# Designing a minibinder for a bacterial ribose-binding protein

The binder covers a patch on the substrate-binding protein of a bacterial ribose ABC transporter, where a helix lies beside strands and loops near the target's C-terminus. This surface mixes hydrophobic side chains with charged ones, most of them acidic.

Target sequence: MIAGCPAPTTAPAVEQPAAEQPASTEVKPIKIGVSMLFDDRWLTTMRDAMTAYAASQPGVELIMVDSREDVGVQLGQVENFISQGVDAIVLVAANTDATEPMTQAIVEAGIPLVYVNRRPANLPEGVVYVGSDSIIAGRLQMEWIAEALGGEGNVVIMMGNLAQEAAQQRTAGVKEVAAKYPGITITKEQSANWDRAEGMALMENWLATGDRIDAVASNNDEMAIGALKAIEAAGKLGEIIVGGVDATADALAEMEAGRLNVTVFQNAKGQGEGAIAAAIALARGEPVEPVIWIPYELVTPENYKEYMNR

Starting binder sequence: NEIIEILKEQIAETKAQIAEAEKELGKAGLSEERQEELRDEIVRLYMKAIRLNKKLNAEEAKL

Predicted starting complex, target first:
Amino acid sequence: MIAGCPAPTTAPAVEQPAAEQPASTEVKPIKIGVSMLFDDRWLTTMRDAMTAYAASQPGVELIMVDSREDVGVQLGQVENFISQGVDAIVLVAANTDATEPMTQAIVEAGIPLVYVNRRPANLPEGVVYVGSDSIIAGRLQMEWIAEALGGEGNVVIMMGNLAQEAAQQRTAGVKEVAAKYPGITITKEQSANWDRAEGMALMENWLATGDRIDAVASNNDEMAIGALKAIEAAGKLGEIIVGGVDATADALAEMEAGRLNVTVFQNAKGQGEGAIAAAIALARGEPVEPVIWIPYELVTPENYKEYMNR
Amino acid sequence: NEIIEILKEQIAETKAQIAEAEKELGKAGLSEERQEELRDEIVRLYMKAIRLNKKLNAEEAKL
């Protein structure tokens, strides 16, 4: 027995309660092909944000696939999207140096294209990039460090993978800011490959030299946490300023404990939502800026709690 | 507290200025010099926001 119908109805067809208003709310369906890299916590956050955003938009469907960071797999996924006639494509590039065949195929098919998170060089007109400006992360980190140092001190840079844009640009940003302060000297720089254990070992080696180190500017939080462990073991906590990037849960815990001094938040939710929003706008023929920056946000002891659940 | 509310408004205004500068930075046809001006402005605005947050925390601690 159906009660209440609410209202109505009869049966059968009793219609669902709450009358539907046909046509007046109809939205043209939009199908978006999305090719991601692999599962990690940060990328999963972005993927979940894409999915949630699309669900909030009438008529939007995502076809989400995992390229496993394999260029050949990603190319095949793109070919499948084109064959299915999707209305837009969103890619996290498996290799930013190997995107030209995919980009050409999509553009020749007349399908709007958004790259997110990893920026290929030389994108043609009409292809949109959504991401965070890597040089700003380094500049924010080092401006904070420089102010905390009072404009004087020896800074060391712990770099990620030297072949990657993020490591190159974050390091460039640190160096550019440091150069504005005559009292600040970059005395050491070396890769620890984004890795916590390598960051710890590198910092141990640096401390063993006996050279004065006033701050560590690390390209990411993992290496910064490794450096903190070495600094703690040497009995030098509170004597060396340590900065990271990402604002990971572990880094925020280190900041809450008073050990990590500064980090920079990379907004996975913002990148995911921005990429899908751009794809929807392009599919509707609306104008979209060629680059949509999702801000890096400076995270300090004064504001870190805002980031604990982001 | 009136001081606390003024600081919150200044922080919000500063965040809005950052958002506007980020949007401008993404526009087509910007000269390299203009892009650099915007990046420099963004960094300065973040440092301003951090200093305002320090002041806000100090005022809130008085309560």

The binder has 63 residues and forms two helices joined by a loop. Residues numbered up to 63 below are the binder's, and all higher numbers are the target's. Each step makes one or more substitutions in the working design, the best so far, and is compared with it. All structures and binding effects here come from computation, not experiment.

## Step 1: R51A

Q: R51, on the binder's second helix, forms a salt bridge with target E147. What does alanine do here?

A: Predicted binding is reduced. A51 makes no lasting contact with the target, so the lost charge pair is the likely cost. R51 stays.

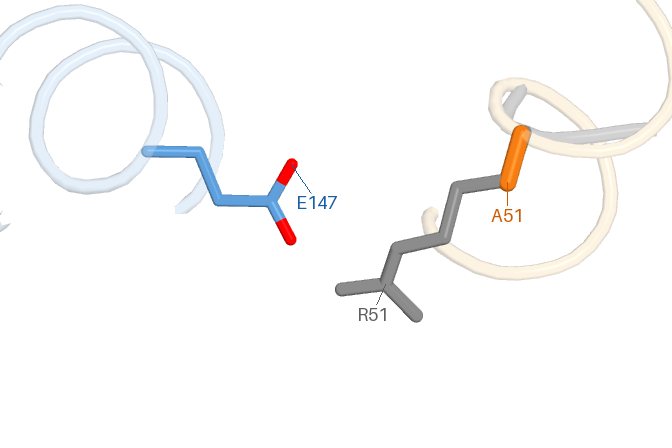
R51A beside target E147, with the old side chain gray, the new one orange and target residues blue, as in all the close-ups. These views use one predicted model apiece and draw its polar contacts as dashes; the discussion ignores those that don't recur across predictions.

## Step 2: V43H

Q: V43, on the second helix, rests against target L140 and E143. How does histidine fare?

A: Predicted affinity falls sharply, and the binder has no reliable placement on the target. A bulky, polar ring probably fits poorly against the target helix. V43 stays.

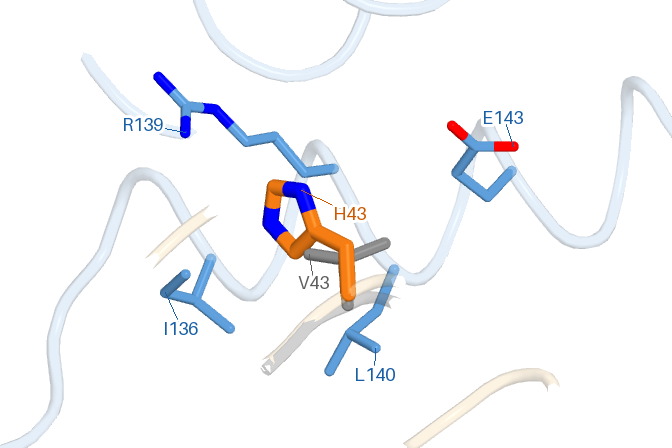
V43H laid onto the earlier design's pose, with target I136, R139, L140 and E143.

## Step 3: D40E and M47K

Q: On the second helix, D40 grazes target R139, while M47 lies against E143, W144 and E147. What if they become glutamate and lysine?

A: Predicted binding is greatly reduced, and the modelled complex becomes uncertain. Despite the nearby glutamates, lysine's charge may be unwelcome against W144, but either substitution could be responsible. Neither is kept.

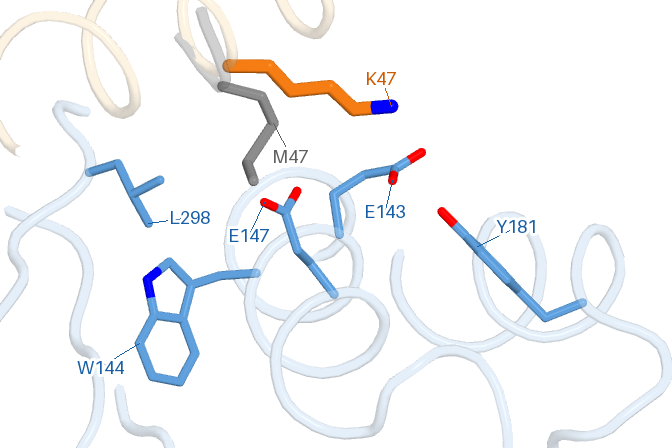
M47K laid onto the earlier design's pose, near target E143, W144 and E147.

## Step 4: Y46R

Q: Y46, midway along the second helix, contacts target L140, E297 and L298 and hydrogen-bonds to the backbone of Y296. What follows from arginine?

A: The result is a large fall in predicted affinity, with no dependable binding arrangement. A long, charged side chain plausibly suits the neighbouring leucines poorly. The substitution is dropped.

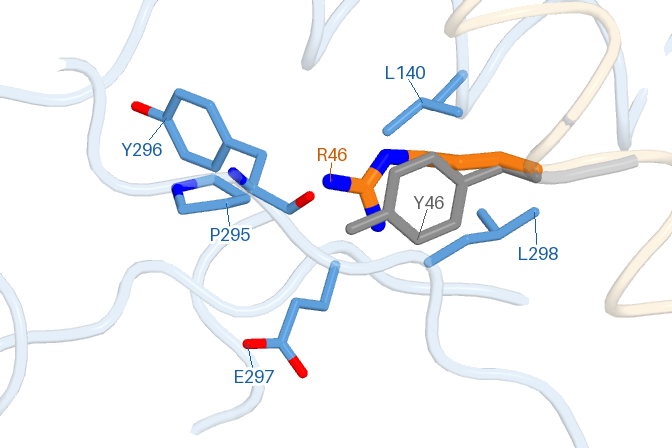
Y46R laid onto the earlier design's pose, with target L140, Y296, E297 and L298.

## Step 5: V43I

Q: V43 touches target L140 and E143. What does the extra carbon of isoleucine bring?

A: Predicted binding is reduced. I43 keeps both contacts and also reaches R139, so touching more of the target does not ensure a better fit. As with histidine, the site may lack room. Valine is retained.

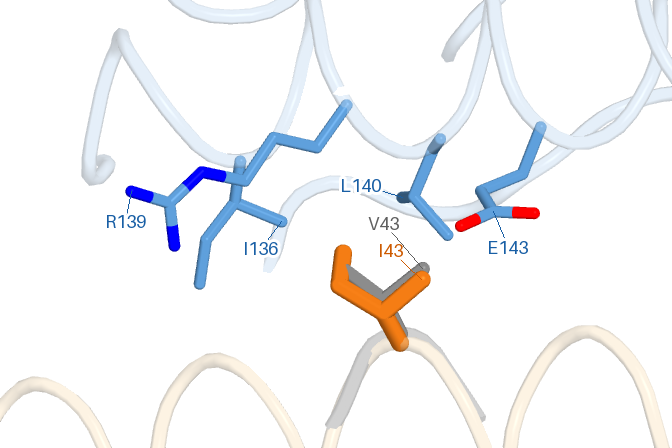
V43I among target I136, R139, L140 and E143.

## Step 6: Y46V

Q: Y46 touches target L140, E297 and L298 and bonds to the Y296 backbone. What happens with valine?

A: Predicted affinity rises, although V46 touches only L140. Elsewhere, binder G26 gains a backbone-to-backbone hydrogen bond with target V291, and D40 gains a salt bridge with R139. K15 loses its salt bridge with E306, and M47 loses contact with E147. Removing the large ring may let the binder settle into a better position. Y46V joins the working design.

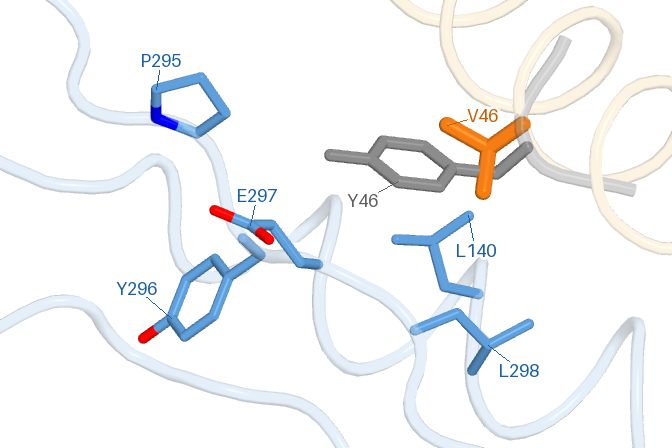
Y46V with target L140, Y296, E297 and L298.

## Step 7: R39K

Q: R39, early in the second helix, forms a salt bridge with target D133 and lies against I136. How does lysine compare?

A: Predicted affinity falls steeply. K39 keeps both interactions, so the contacts do not explain the loss. Arginine's flat guanidinium group may offer a geometry that lysine cannot match. R39 stays.

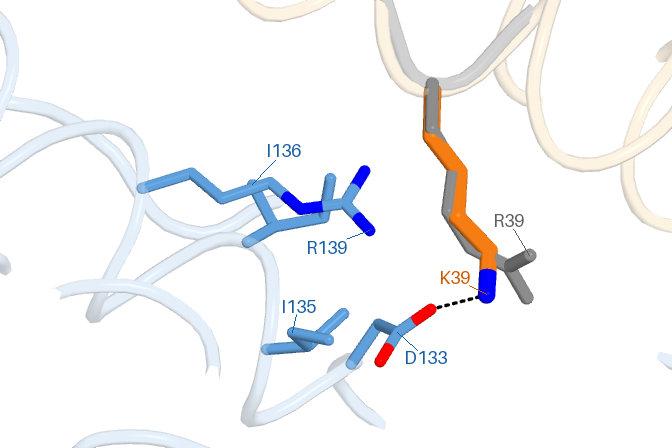
R39K with target D133, I135, I136 and R139.

## Step 8: K27G and E36K

Q: K27, in the binder's loop, brushes target E289 and P290, and E36, on the second helix, forms a salt bridge with R139. What do glycine and lysine do in their places?

A: Predicted binding is much reduced. G27 still only skims the same residues, while K36 has no stable partner. Reversing the charge beside R139 is a likely cause, though glycine may also loosen the loop. Both are discarded.

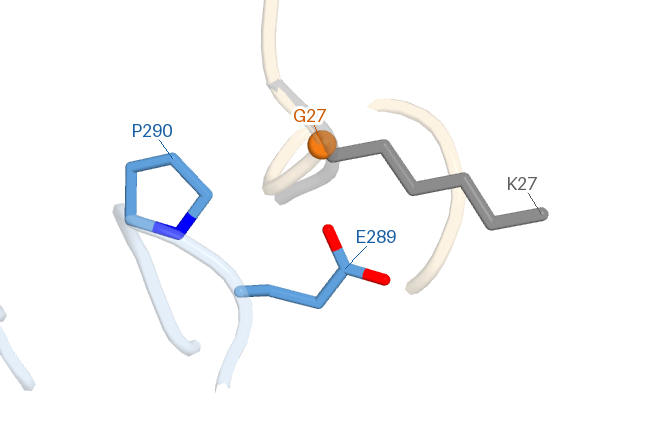
K27G beside target E289 and P290.

## Step 9: L25M and V43L

Q: L25, on the first helix, rests on target W293, and V43 now touches R139, L140 and E143. What comes of methionine at 25 and leucine at 43?

A: Predicted affinity falls a long way. Both new residues keep their partners, but binder M47 loses contact with target W144, and I50 with T300. Leucine may wedge the second helix outward, consistent with the other large residues at 43, although L25M could contribute. Neither is kept.

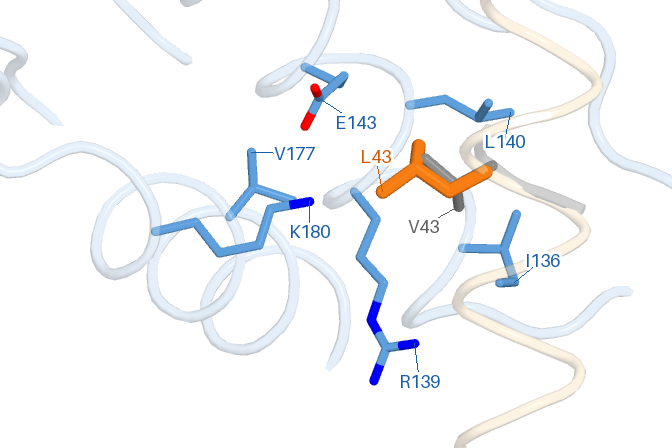
V43L with target I136, R139, L140 and E143.

## Step 10: A28G and R51L

Q: A28, in the loop, sits against target P290, and R51 pairs with E147. What if they become glycine and leucine?

A: Predicted binding is strongly reduced, and the binder's position is uncertain. Leucine cannot form the salt bridge, and glycine removes the methyl group beside P290. Either loss may matter, and the working design stays as it is.

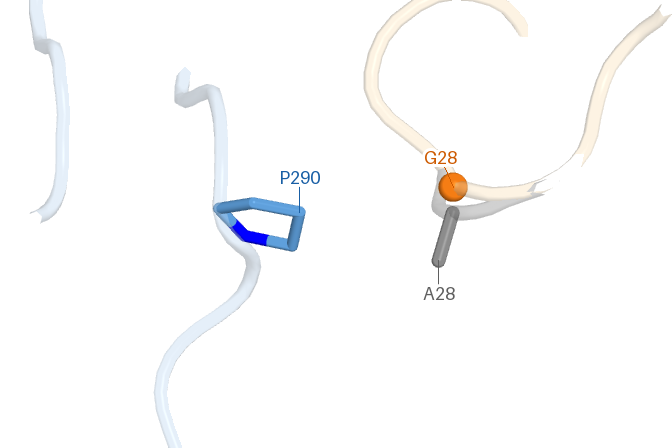
A28G beside target P290.

## Step 11: G26D and R39K

Q: G26, at the end of the first helix, bonds to the backbone of target V291, and R39 contacts D133 and I136. How do aspartate at 26 and lysine at 39 fare together?

A: Predicted affinity falls sharply, with no trustworthy model of the complex. R39K alone already causes a large drop, so this pair says little about G26D. Both are dropped.

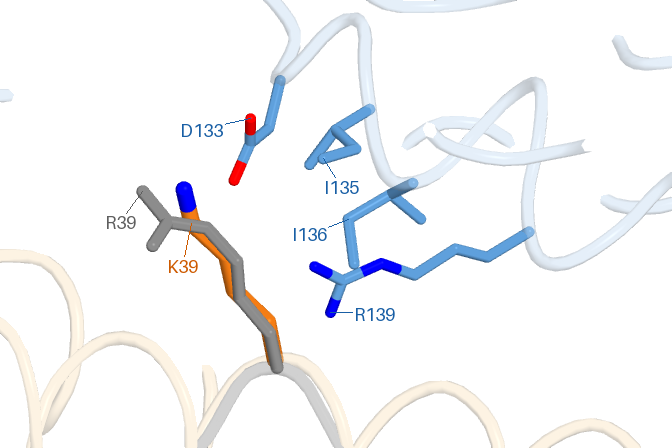
R39K laid onto the earlier design's pose, with target D133, I135, I136 and R139.

## Step 12: V46N and I50Q

Q: V46 touches target L140, and I50, one helical turn later, touches L298 and T300. What do asparagine and glutamine bring?

A: Predicted binding is improved. N46 still rests on L140. Q50 keeps isoleucine's contacts, adds W144 and hydrogen-bonds to T300 and E302, while binder N57 gains contact with E302. Glutamine's reach may suit this partly polar patch, and asparagine keeps position 46 compact, but their contributions cannot be separated. Both enter the working design.

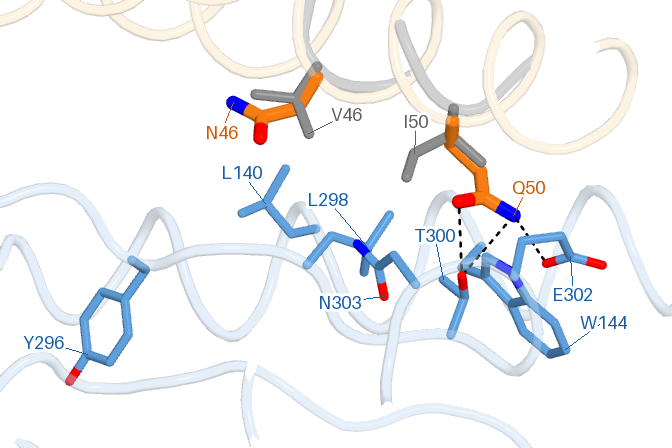
I50Q and V46N with target L140, W144, L298, T300 and E302.

## Step 13: G26K and R51K

Q: G26 bonds to the backbone of target V291, and R51 forms a salt bridge with E147. What does lysine do at both positions?

A: A large fall in predicted affinity follows, and the binder cannot be placed with confidence. A side chain at 26 might obstruct the close approach of the backbones, or lysine at 51 might pair less well with E147. Neither is carried forward.

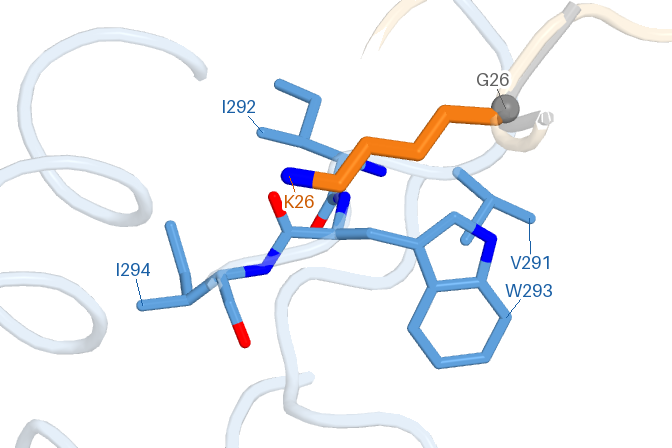
G26K laid onto the earlier design's pose, beside target V291, I292, W293 and I294.

## Step 14: E22Y

Q: E22, on the first helix, lies against target W293 and P295. What happens with tyrosine?

A: Predicted affinity rises. Y22 has the same partners, but an aromatic ring probably packs against tryptophan and proline better than a charged carboxylate does. E22Y joins the working design.

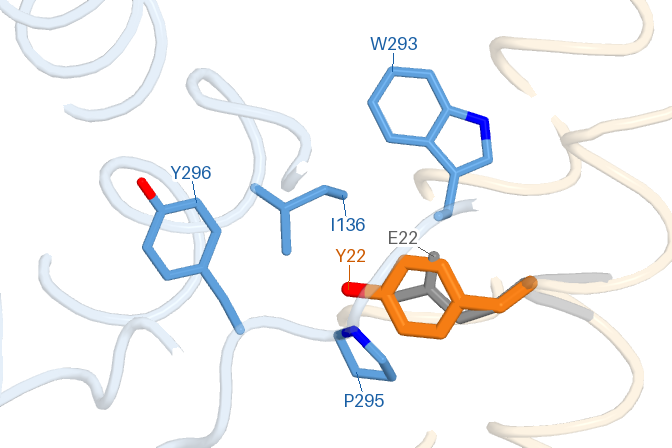
E22Y with target I136, W293, P295 and Y296.

## Step 15: K27F and V43P

Q: K27 now rests on target E289, and V43 on R139, L140 and E143. What follows from phenylalanine at 27 and proline at 43?

A: Predicted binding is reduced. F27 still touches E289, but P43 reaches only R139. The binder loses the G26 bond to V291, the Q50 contact with W144 and the N57 contact with E302. In exchange, the backbones of A28 and R39 bond to E289 and R139 respectively, and M47 touches W144. Proline may distort the helix and shift the binder, though K27F could share the blame. Neither is kept.

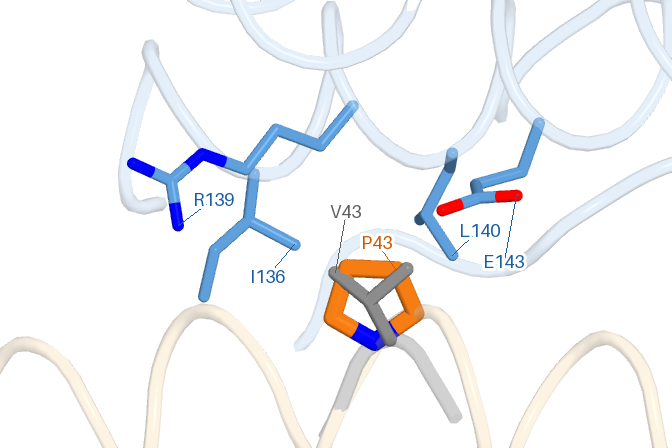
V43P with target I136, R139, L140 and E143.

## Step 16: Q50F

Q: Q50 contacts target W144, L298 and T300 and hydrogen-bonds to T300 and E302. How does phenylalanine compare?

A: Predicted binding is essentially unchanged. F50 keeps the packing but loses the hydrogen bonds, which suggests that those bonds are dispensable or that the ring's hydrophobic surface makes up for them. Q50 stays.

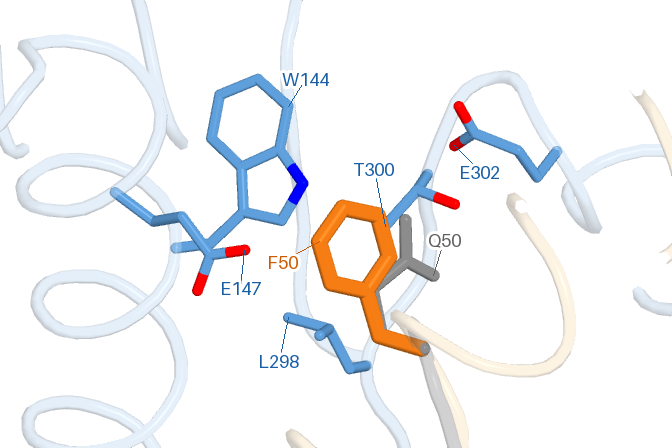
Q50F with target W144, L298, T300 and E302.

## The final design

The best design comes from step 14 and differs from the start by E22Y, Y46N (by way of valine) and I50Q. Its predicted binding is greatly improved, and its interface is modelled with confidence.

Final binder sequence: NEIIEILKEQIAETKAQIAEAYKELGKAGLSEERQEELRDEIVRLNMKAQRLNKKLNAEEAKL

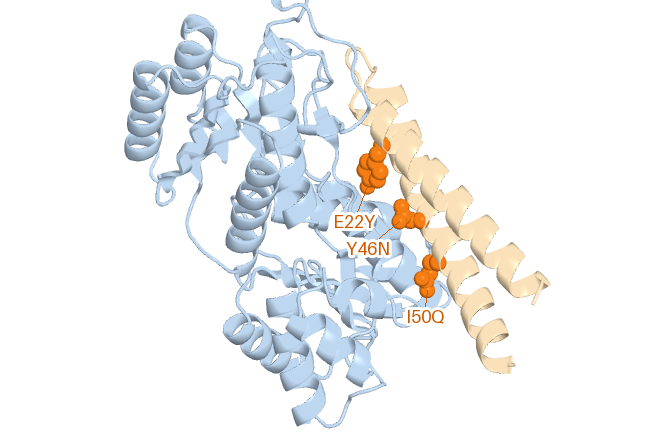
The whole final complex, with the target pale blue, the binder pale orange and the side chains that differ from the start as orange spheres.

## What this target wants from a binder

The binder's second helix carries most of the interface. The predictions favor arginine at 39, facing target D133 and I136, and at 51, facing E147. They favor compact residues in between: valine at 43, and valine or asparagine at 46 beside L140. Position 50 accepts glutamine or phenylalanine against W144, L298 and T300.

On the first helix, they favor tyrosine at 22 against target W293 and P295. Binder L25, G26, A28, E36 and M47 also make contacts worth keeping, though they are varied only in pairs, so the evidence is weaker.

The predictions argue against lysine at 39, larger residues at 43, arginine or tyrosine at 46, and removing the charge at 51. Less certainly, they disfavor proline at 43 and a positive charge at 36, beside target R139.